# Reading an antibody interface on a bacterial dehydratase

A lysine projects from a loop between strands of the target, and in the starting model an antibody Fv surrounds it with tyrosines and glutamates. The target is (3R)-hydroxymyristoyl-ACP dehydratase from Candidatus Accumulibacter, possibly a single domain of it. Every structure and every verdict on binding here comes from computation, not measurement.

Target sequence: MCLMPHVQQIRIDDTSATLQLTVVPSLDYFPGHFPNHPILPGVVQVDWVVRLARQYLGVRCTGFSALRALKFSAPILPGRRLSLQIDWSPERQCLDFAYCDGKRPMSSGQIFFAIGAAG

Starting Fv: VH: EVQLVESGGGLVQPGGSLRLSCAASGFTESSYDDNWVRQAPGKGLEWVSYINDSGYEKYYADSVKGRFTISRDNAKNSLYLQMNSLRAEDTAVYYCAREVYVNNRYGNIVYFEYWGQGTLVTVSS VL: DIVMTQSPLSLPVTPGEPASISCRSSQSVNFFKGNSYLDWYLQKPGQSPQLLIYLASNRASGVPDRFSGSGSGTDFTLKISRVEAEDVGVYYCMQSLDLSTFGQGTRLEIK

A model of the two together, with the target as the first chain:
């Protein structure tokens, strides 16, 4: 089962990370999305941001709240090398992200999480 | 003090070739992305080409694709533009421009902090 | 693909009065963290361009505070609160989101 990109390089600065990723062609998402036109699904791009932020930035969040400012400028294809920028704002419970292929913007957005409820 | 100096401009016939150079000096950082920007007489600025710090990533304006080639030699702190199949509309002052970014928390902030003085290319019979 | 359109193209101004230049992009230049990838340059007569404003509203080092930038997305404005004789030249906006594209330029002149 292949569900994650290959992380080539990582730079971490406080609550931010810049990752170099390879979108391996063997990812399980491609045969079903879409036959003859494999494209990395937008929901997967968002899911990767959350998983990588937890893994490399130690982000702890209680539950998904909203997606805002979501922009998909170009399709991400199998085998591409991407730059992913992630910034975590604990005050806003927000992950900001941007994917680029070299100089070209691919997608960006904001992922908001619930502010924790005290029991 | 940092400096970019263009050279290699001149008069050339349509269909001819010319190679522009941009020499960088005084920069203390080891890696920069660079651009060529041109300005036809009495006209506005037009972006021409980009090259990243390693030299592997290159982009061109549609008006010059297939005719111009950007390159760099980091050991010589030099940027180049090989211009082939020149046309009258390529007549312009050519500037090299060096990108600066503010720290990575702002992402890919791109602006041209450093510019050379320009070198004039005239394509005429 | 991103087209930058400036207005006015010619701007005669009396010294001491304010000036305003508009720049519009054909599509949003917002990206990471909502920043607008829009810069302003001034080219004084006989000189190379120089940076004035980056990310829509941040003044470059050494730029007087009478210059200010505003806007987001597709609509941007450069303002000069009190024009001085040294401000003469051509002002360009440039998008830096997807490669680089300049506006047509606005020639500011003293009348």
């Amino acid at each position: 089962m292949c569900l994650m990109p290959h992380v080539q390089q990582i730079r971490i600065d406080d609550t931010s990370a810049t990752l170099q990723l390879t979108v391996v062609p063997s990812l399980d998402y491609f045969p079903g999305h879409f036959p003859n036109h494999p494209i990395l699904p937008g929901v997967v791009q968002v899911d990767w941001v959350v998983r990588l932020a937890r893994q490399y930035l130690g982000v702890r969040c209680t539950g998904f709240s909203a997606l805002r400012a979501l922009k998909f400028s170009a399709p991400i294809l199998p085998g591409r090398r991407l730059s992913l920028q992630i910034d975590w704002s604990p005050e806003r419970q927000c992950l900001d992200f941007a994917y680029c292929d070299g100089k070209r913007p691919m997608s960006s957005g904001q992922i908001f999480f619930a502010i924790g409820a005290a029991g | 003090e940092v400096q970019l100096v263009e050279s290699g401009g001149g008069l050339v016939q349509p269909g001819g070739s010319l190679r522009l150079s941009c020499a960088a000096s005084g920069f203390t950082e080891s890696s920069y992305d660079d651009n060529w920007v041109r300005q036809a007489p009495g006209k506005g600025l037009e972006w021409v080409s980009y090259i990243n710090d390693s030299g592997y990533e290159k982009y061109y304006a549609d008006s010059v694709k297939g005719r111009f080639t950007i390159s760099r030699d980091n050991a010589k702190n030099s940027l180049y533009l090989q211009m082939n199949s020149l046309r009258a509309e390529d007549t312009a002052v050519y500037y090299c421009a060096r990108e600066v970014y503010v720290n990575n928390r702002y992402g890919n902030i791109v602006y041209f902090e450093y510019w050379g003085q320009g070198t004039l290319v005239t394509v005429s019979s | 693909d991103i087209v930058m359109t400036q207005s006015p193209l010619s701007l005669p101004v009396t010294p001491g009065e304010p000036a305003s230049i508009s720049c519009r992009s054909s599509q949003s230049v917002n990206f990471f963290k909502g920043n607008s990838y829009l810069d302003w340059y001034l080219q004084k007569p006989g000189q190379s361009p120089q940076l004035l404003i980056y990310l829509a509203s941040n003044r470059a080092s050494g730029v007087p505070d009478r210059f200010s930038g505003s806007g987001s997305g597709t609509d941007f404005t450069l303002k000069i609160s009190r024009v001085e004789a040294e401000d003469v030249g051509v002002y360009y906006c440039m998008q830096s989101l997807d490669l680089s594209t300049f506006g047509q330029g606005t020639r500011l002149e003293i009348k």

Binder residues are marked VH or VL, and unmarked residues belong to the target. Numbering runs sequentially along each chain and follows no antibody scheme.

The lysine is Lys103. It forms a salt bridge with VH Glu99 and lies against VH Tyr50 and VH Tyr59, while VH Glu57 hydrogen-bonds to its backbone. Nearby, CDR-L1 lays VL Phe31 and VL Phe32 across the target's strands. Each trial modifies the best design so far, called the parent.

## Trial 1: VH Val110Asn and VL Gly34Asn

VH Val110, in CDR-H3, only grazes Lys103, and VL Gly34, in CDR-L1, has no consistent contact. Changing both to asparagine is predicted to improve binding, and the pair is carried forward.

VH Asn110 remains at the fringe of Lys103, while VL Asn34 reaches Ala69. The added side chain may usefully widen the footprint of CDR-L1, although neither substitution is tested alone.

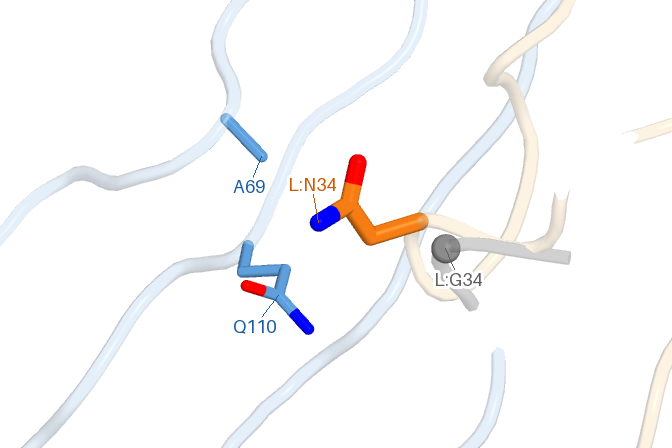
VL Gly34Asn near Ala69 and Gln110, with the old residue in gray, the new side chain in orange and target residues in blue. Each close-up shows one of several predicted models, with close polar atoms joined by dashes; the text follows the consensus of the predictions, so the two can differ.

## Trial 2: VH Asn108Phe

An aromatic ring replaces a small CDR-H3 amide that brushes Gln85. Predicted binding is much weaker, so the parent stays.

The ring rests on Gln85, and VH Tyr59 gains a hydrogen bond to the Lys103 backbone. However, VH Glu57 loses its own bond to that backbone and its contact with Gly102, and VL Asn34 leaves Ala69. Accommodating the ring may shift the Fv at the expense of other contacts.

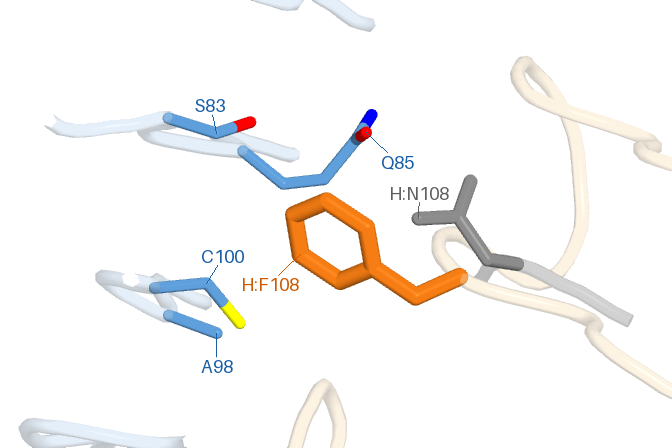
VH Asn108Phe with target Ser83, Gln85, Ala98 and Cys100.

## Trial 3: VL Lys33Met and VL Asp98Tyr

VL Lys33, in CDR-L1, lies against Asp87 and Asp96 and forms a salt bridge with the former. VL Asp98, in CDR-L3, pairs with Arg104 and touches Pro105. Replacing both is predicted to impair binding, and neither substitution is kept.

Methionine still meets the aspartates, and tyrosine lies along Lys103, Arg104 and Pro105, but both salt bridges are gone. VL Phe32 gains Ile86, and VH Tyr59 trades its Arg104 contact for a bond to the Lys103 backbone. The extra packing apparently fails to repay the lost charge pairing.

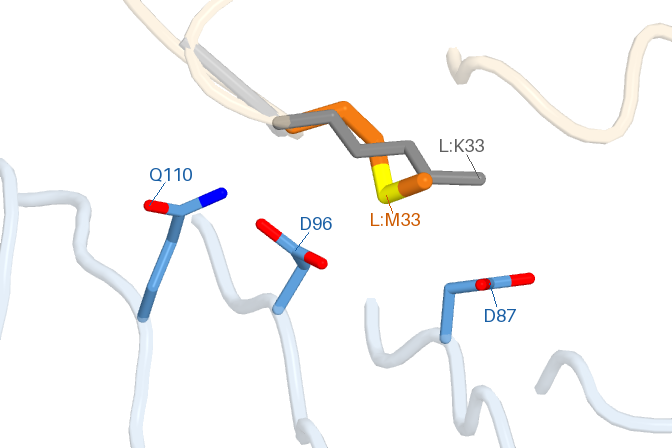
VL Lys33Met with target Asp87, Asp96 and Gln110.

## Trial 4: VH Gly107Ser

This CDR-H3 glycine makes only glancing contact with Gln85. Serine is predicted to be helpful, and the variant becomes the parent.

The serine has no lasting contact with the target, though VL Phe32 now reaches Asp87. Because serine allows fewer backbone conformations than glycine, it may act indirectly by steadying the loop.

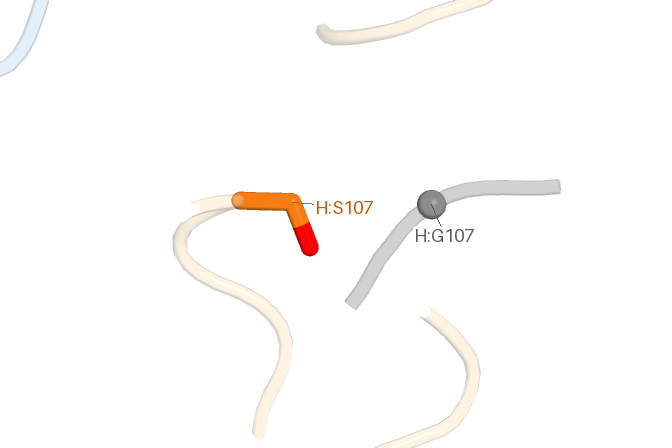
VH Gly107Ser, with the old binder laid onto the new pose and no target residue close enough to draw.

## Trial 5: VH Asn108Gln and VL Phe31His

In the current parent, VH Asn108 touches Cys100, while VL Phe31 covers Ala98, Cys100, Pro105, Ser107 and Ser108. The double substitution is predicted to be very harmful and is dropped.

The variant cannot be placed reliably on the target, so its contacts are unknown. Histidine is smaller and more polar than phenylalanine and plausibly suits this partly nonpolar patch less well, but the longer glutamine could also contribute.

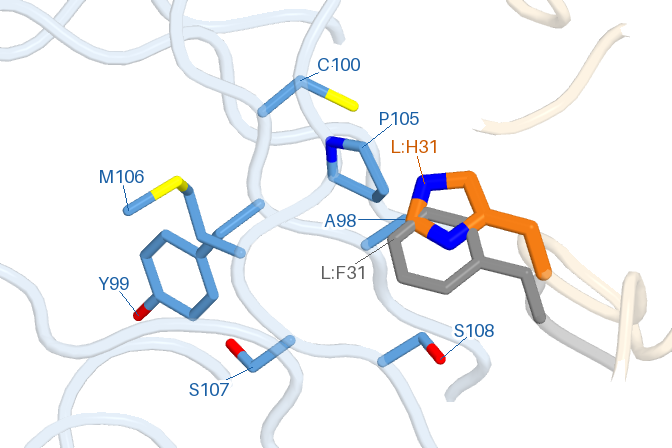
VL Phe31His with target residues including Ala98, Cys100, Pro105, Ser107 and Ser108.

## Trial 6: VH Asn108Phe and VL Asn30Val

VH Asn108 sits against Cys100, and VL Asn30, in CDR-L1, hydrogen-bonds through its backbone to Lys71. With both replaced, predicted binding is weaker, and the parent is retained.

Valine preserves the hydrogen bond, which needs no particular side-chain group. Phenylalanine spreads over Gln85, Ala98 and Cys100, while VH Glu57 loses its packing against Lys103. The ring may again disturb the fit, though its effect cannot be separated from the valine's.

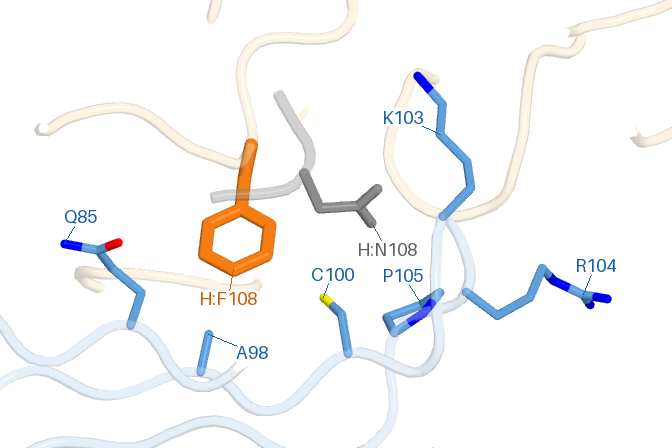
VH Asn108Phe with target residues including Gln85, Ala98 and Cys100.

## Trial 7: VL Lys33Met and VL Ser100Gly

The lysine that pairs with Asp87 changes together with a CDR-L3 serine that has no regular target partner. This combination is predicted to impair binding severely and is discarded.

Methionine stays beside Asp87 and Asp96 without a salt bridge, glycine makes no stable contact, and VL Phe32 loses Asp87. The missing charge is a likely cause, perhaps compounded by a looser CDR-L3.

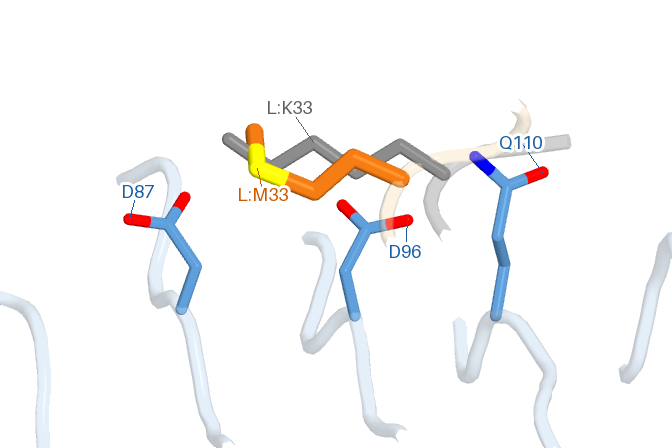
VL Lys33Met beside target Asp87, Asp96 and Gln110.

## Trial 8: VH Asn104Val and VL Lys33Met

VH Asn104, in CDR-H3, has no persistent contact, whereas VL Lys33 meets Asp87 and Asp96. Predicted binding is far weaker after the substitutions, and the parent stands.

Valine finds no partner, and the Asp87 salt bridge disappears. VH Glu57 lets go of Lys103, and VL Ser28 loses its backbone bond to Lys71. New contacts, VH Tyr101 with Arg11 and a hydrogen bond from VH Asn108 to Thr18, evidently do not compensate. The recurring loss of the lysine is the leading suspect.

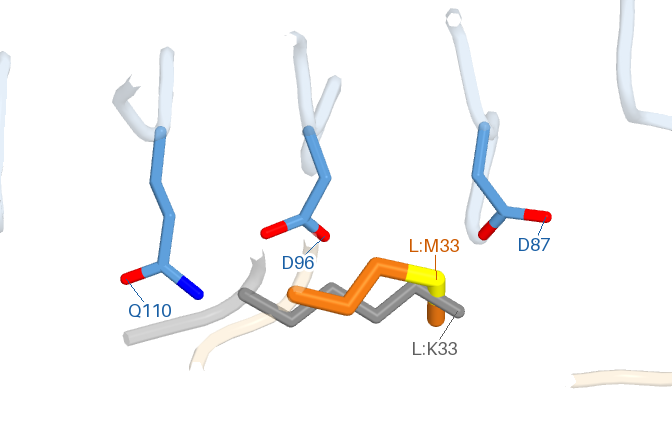
VL Lys33Met and nearby target residues Asp87, Asp96 and Gln110.

## Trial 9: VL Lys33Met

Here the lysine beside Asp87 and Asp96 is the only residue replaced. The substitution is predicted to be very harmful by itself and is not adopted.

Methionine touches both aspartates but cannot balance their charge. VH Arg105 forms a substitute salt bridge with Asp87, while packing is lost between VH Glu57 and Lys103 and between VL Asn34 and Ala69. Since methionine resembles lysine in length and flexibility, the natural inference is that this acidic patch favors a positive charge delivered from VL position 33.

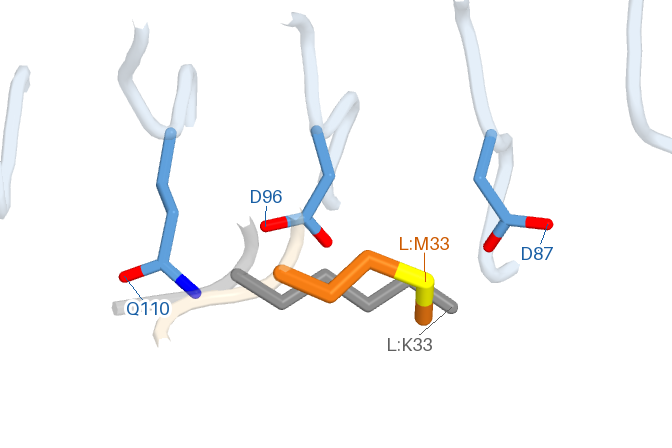
VL Lys33Met shown against target Asp87, Asp96 and Gln110.

## Trial 10: VH Lys58Ile and VH Asn104Val

Neither VH Lys58, in CDR-H2, nor VH Asn104 engages the target consistently. Making both hydrophobic is predicted to impair binding, so the parent is unchanged.

The new residues also stay clear of the target, yet VH Glu57 loses packing with Lys103, and VL Phe32 with Asp87. Direct contacts at the substituted positions do not explain the result. These beta-branched side chains might alter loop shape.

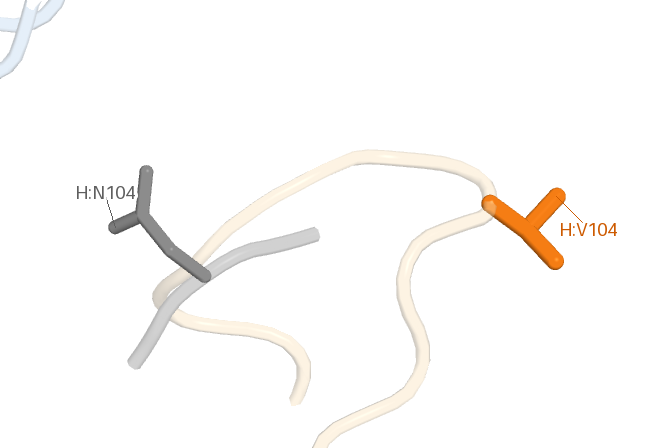
VH Asn104Val, with the old binder laid onto the new pose and no target residue within drawing range.

## Trial 11: VH Tyr50Gln and VH Tyr59Val

Both CDR-H2 tyrosines flank Lys103, and VH Tyr59 also touches Arg104. Without them predicted binding is much weaker, and the variant is set aside.

Glutamine still reaches Lys103, but the short valine has no steady hold on the target. VH Glu57 loses Gly102 and Lys103, including its hydrogen bond. The rings probably support the long hydrocarbon stems of the basic side chains, although their individual shares are unresolved.

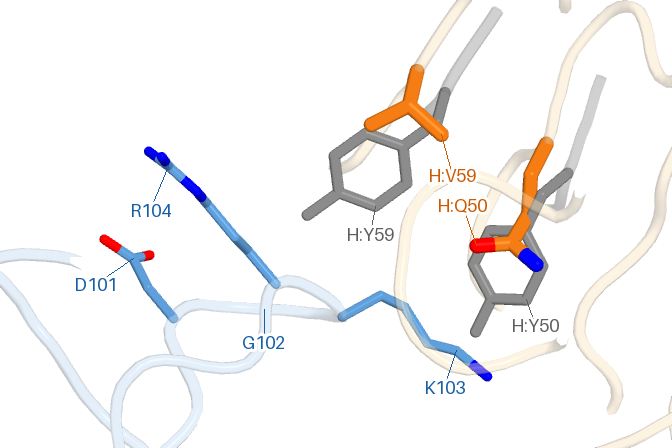
VH Tyr59Val and VH Tyr50Gln with target Asp101, Gly102, Lys103 and Arg104.

## Trial 12: VH Asn108Phe

The substitution from trial 2 returns in a parent that carries VH Ser107 and rests VH Asn108 on Cys100. It is predicted to be harmful, though less so than in that trial, and is not kept.

The ring covers Gln85, Ala98 and Cys100 with no evident losses elsewhere, so the contacts leave the penalty unexplained. Displaced neighbors cannot be the whole story for this substitution. Perhaps the loop itself prefers a small polar residue.

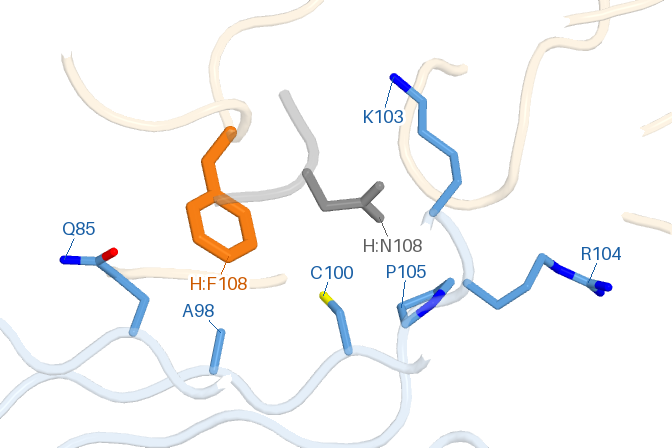
VH Asn108Phe among target Gln85, Ala98, Cys100, Lys103, Arg104 and Pro105.

## Trial 13: VH Tyr106His and VL Lys33Pro

VH Tyr106, in CDR-H3, leans on Thr18, and VL Lys33 supplies the salt bridge to Asp87. Changing them together is predicted to impair binding greatly, and the parent remains.

No dependable model of the complex emerges. Proline removes the charge and constrains the CDR-L1 backbone, which could be enough given trial 9. The histidine's part is unknown.

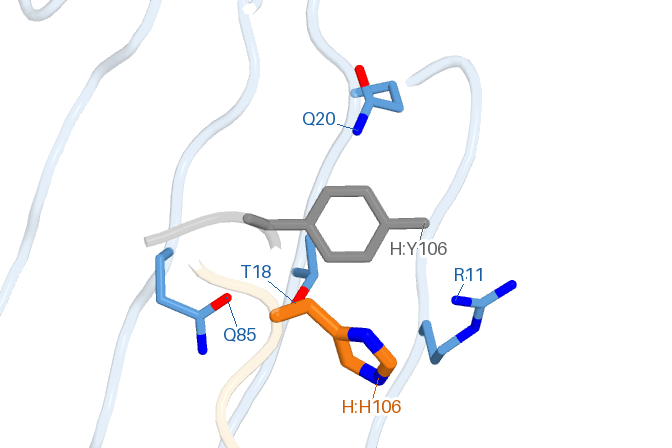
VH Tyr106His, with the variant laid onto the parent's pose near target Arg11, Thr18, Gln20 and Gln85.

## Trial 14: VH Glu29Phe

VH Glu29, in CDR-H1, has no sustained contact with the target. Phenylalanine is predicted to be harmless but brings no clear gain, so it is not carried forward.

The ring likewise stays off the target. Elsewhere, VH Asn104 gains a hydrogen bond to Thr18 and VH Tyr106 meets Ser83, while VH Glu57 loses packing with Lys103, and VL Leu99 with Arg104. These shifts may roughly cancel.

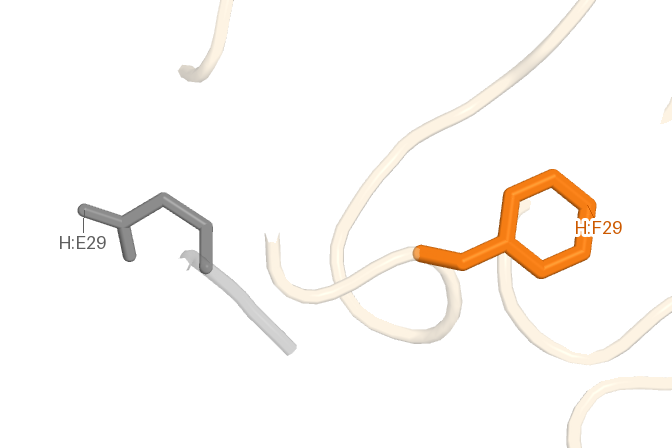
VH Glu29Phe, with the old binder laid onto the new pose and no target residue near enough to show.

## The resulting design and what the target favors

The best design is the one from trial 4, carrying VH Gly107Ser, VH Val110Asn and VL Gly34Asn. Its predicted binding is much stronger than that of the starting Fv, and its interface is modelled with confidence.

Final Fv: VH: EVQLVESGGGLVQPGGSLRLSCAASGFTESSYDDNWVRQAPGKGLEWVSYINDSGYEKYYADSVKGRFTISRDNAKNSLYLQMNSLRAEDTAVYYCAREVYVNNRYSNINYFEYWGQGTLVTVSS VL: DIVMTQSPLSLPVTPGEPASISCRSSQSVNFFKNNSYLDWYLQKPGQSPQLLIYLASNRASGVPDRFSGSGSGTDFTLKISRVEAEDVGVYYCMQSLDLSTFGQGTRLEIK

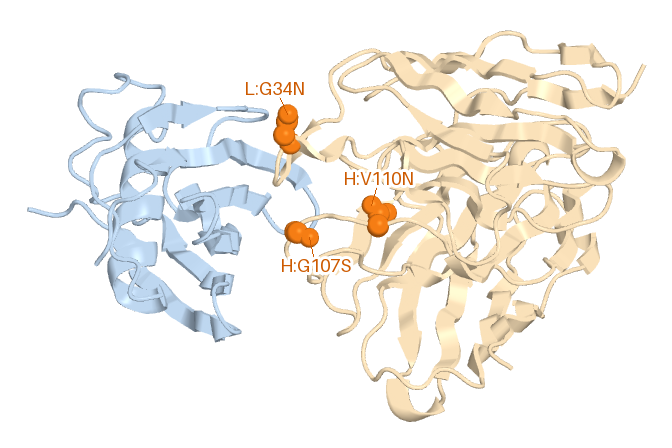
The whole final complex, with the target in pale blue, the binder in pale orange and side chains that differ from the start as orange spheres.

The predictions favor a binder that matches the target's charges and covers the strands between them. The clearest preference is for lysine at VL position 33, facing Asp87 and Asp96. At the basic loop, the favored model pairs VH Glu99 with Lys103 and VL Asp98 with Arg104, supported by the rings of VH Tyr50 and VH Tyr59 and by VH Glu57's bond to the target backbone. Aromatic VL Phe31 and VL Phe32 cover the strands. Apart from the lysine, these assignments rest on modelled contacts or paired substitutions.

Around that core, the predictions favor small polar residues: VH Ser107, VH Asn108, and the combination of VH Asn110 with VL Asn34. They argue against neutralizing VL Lys33, removing both CDR-H2 rings beside Lys103, or placing phenylalanine at VH position 108, even though it touches more of the target.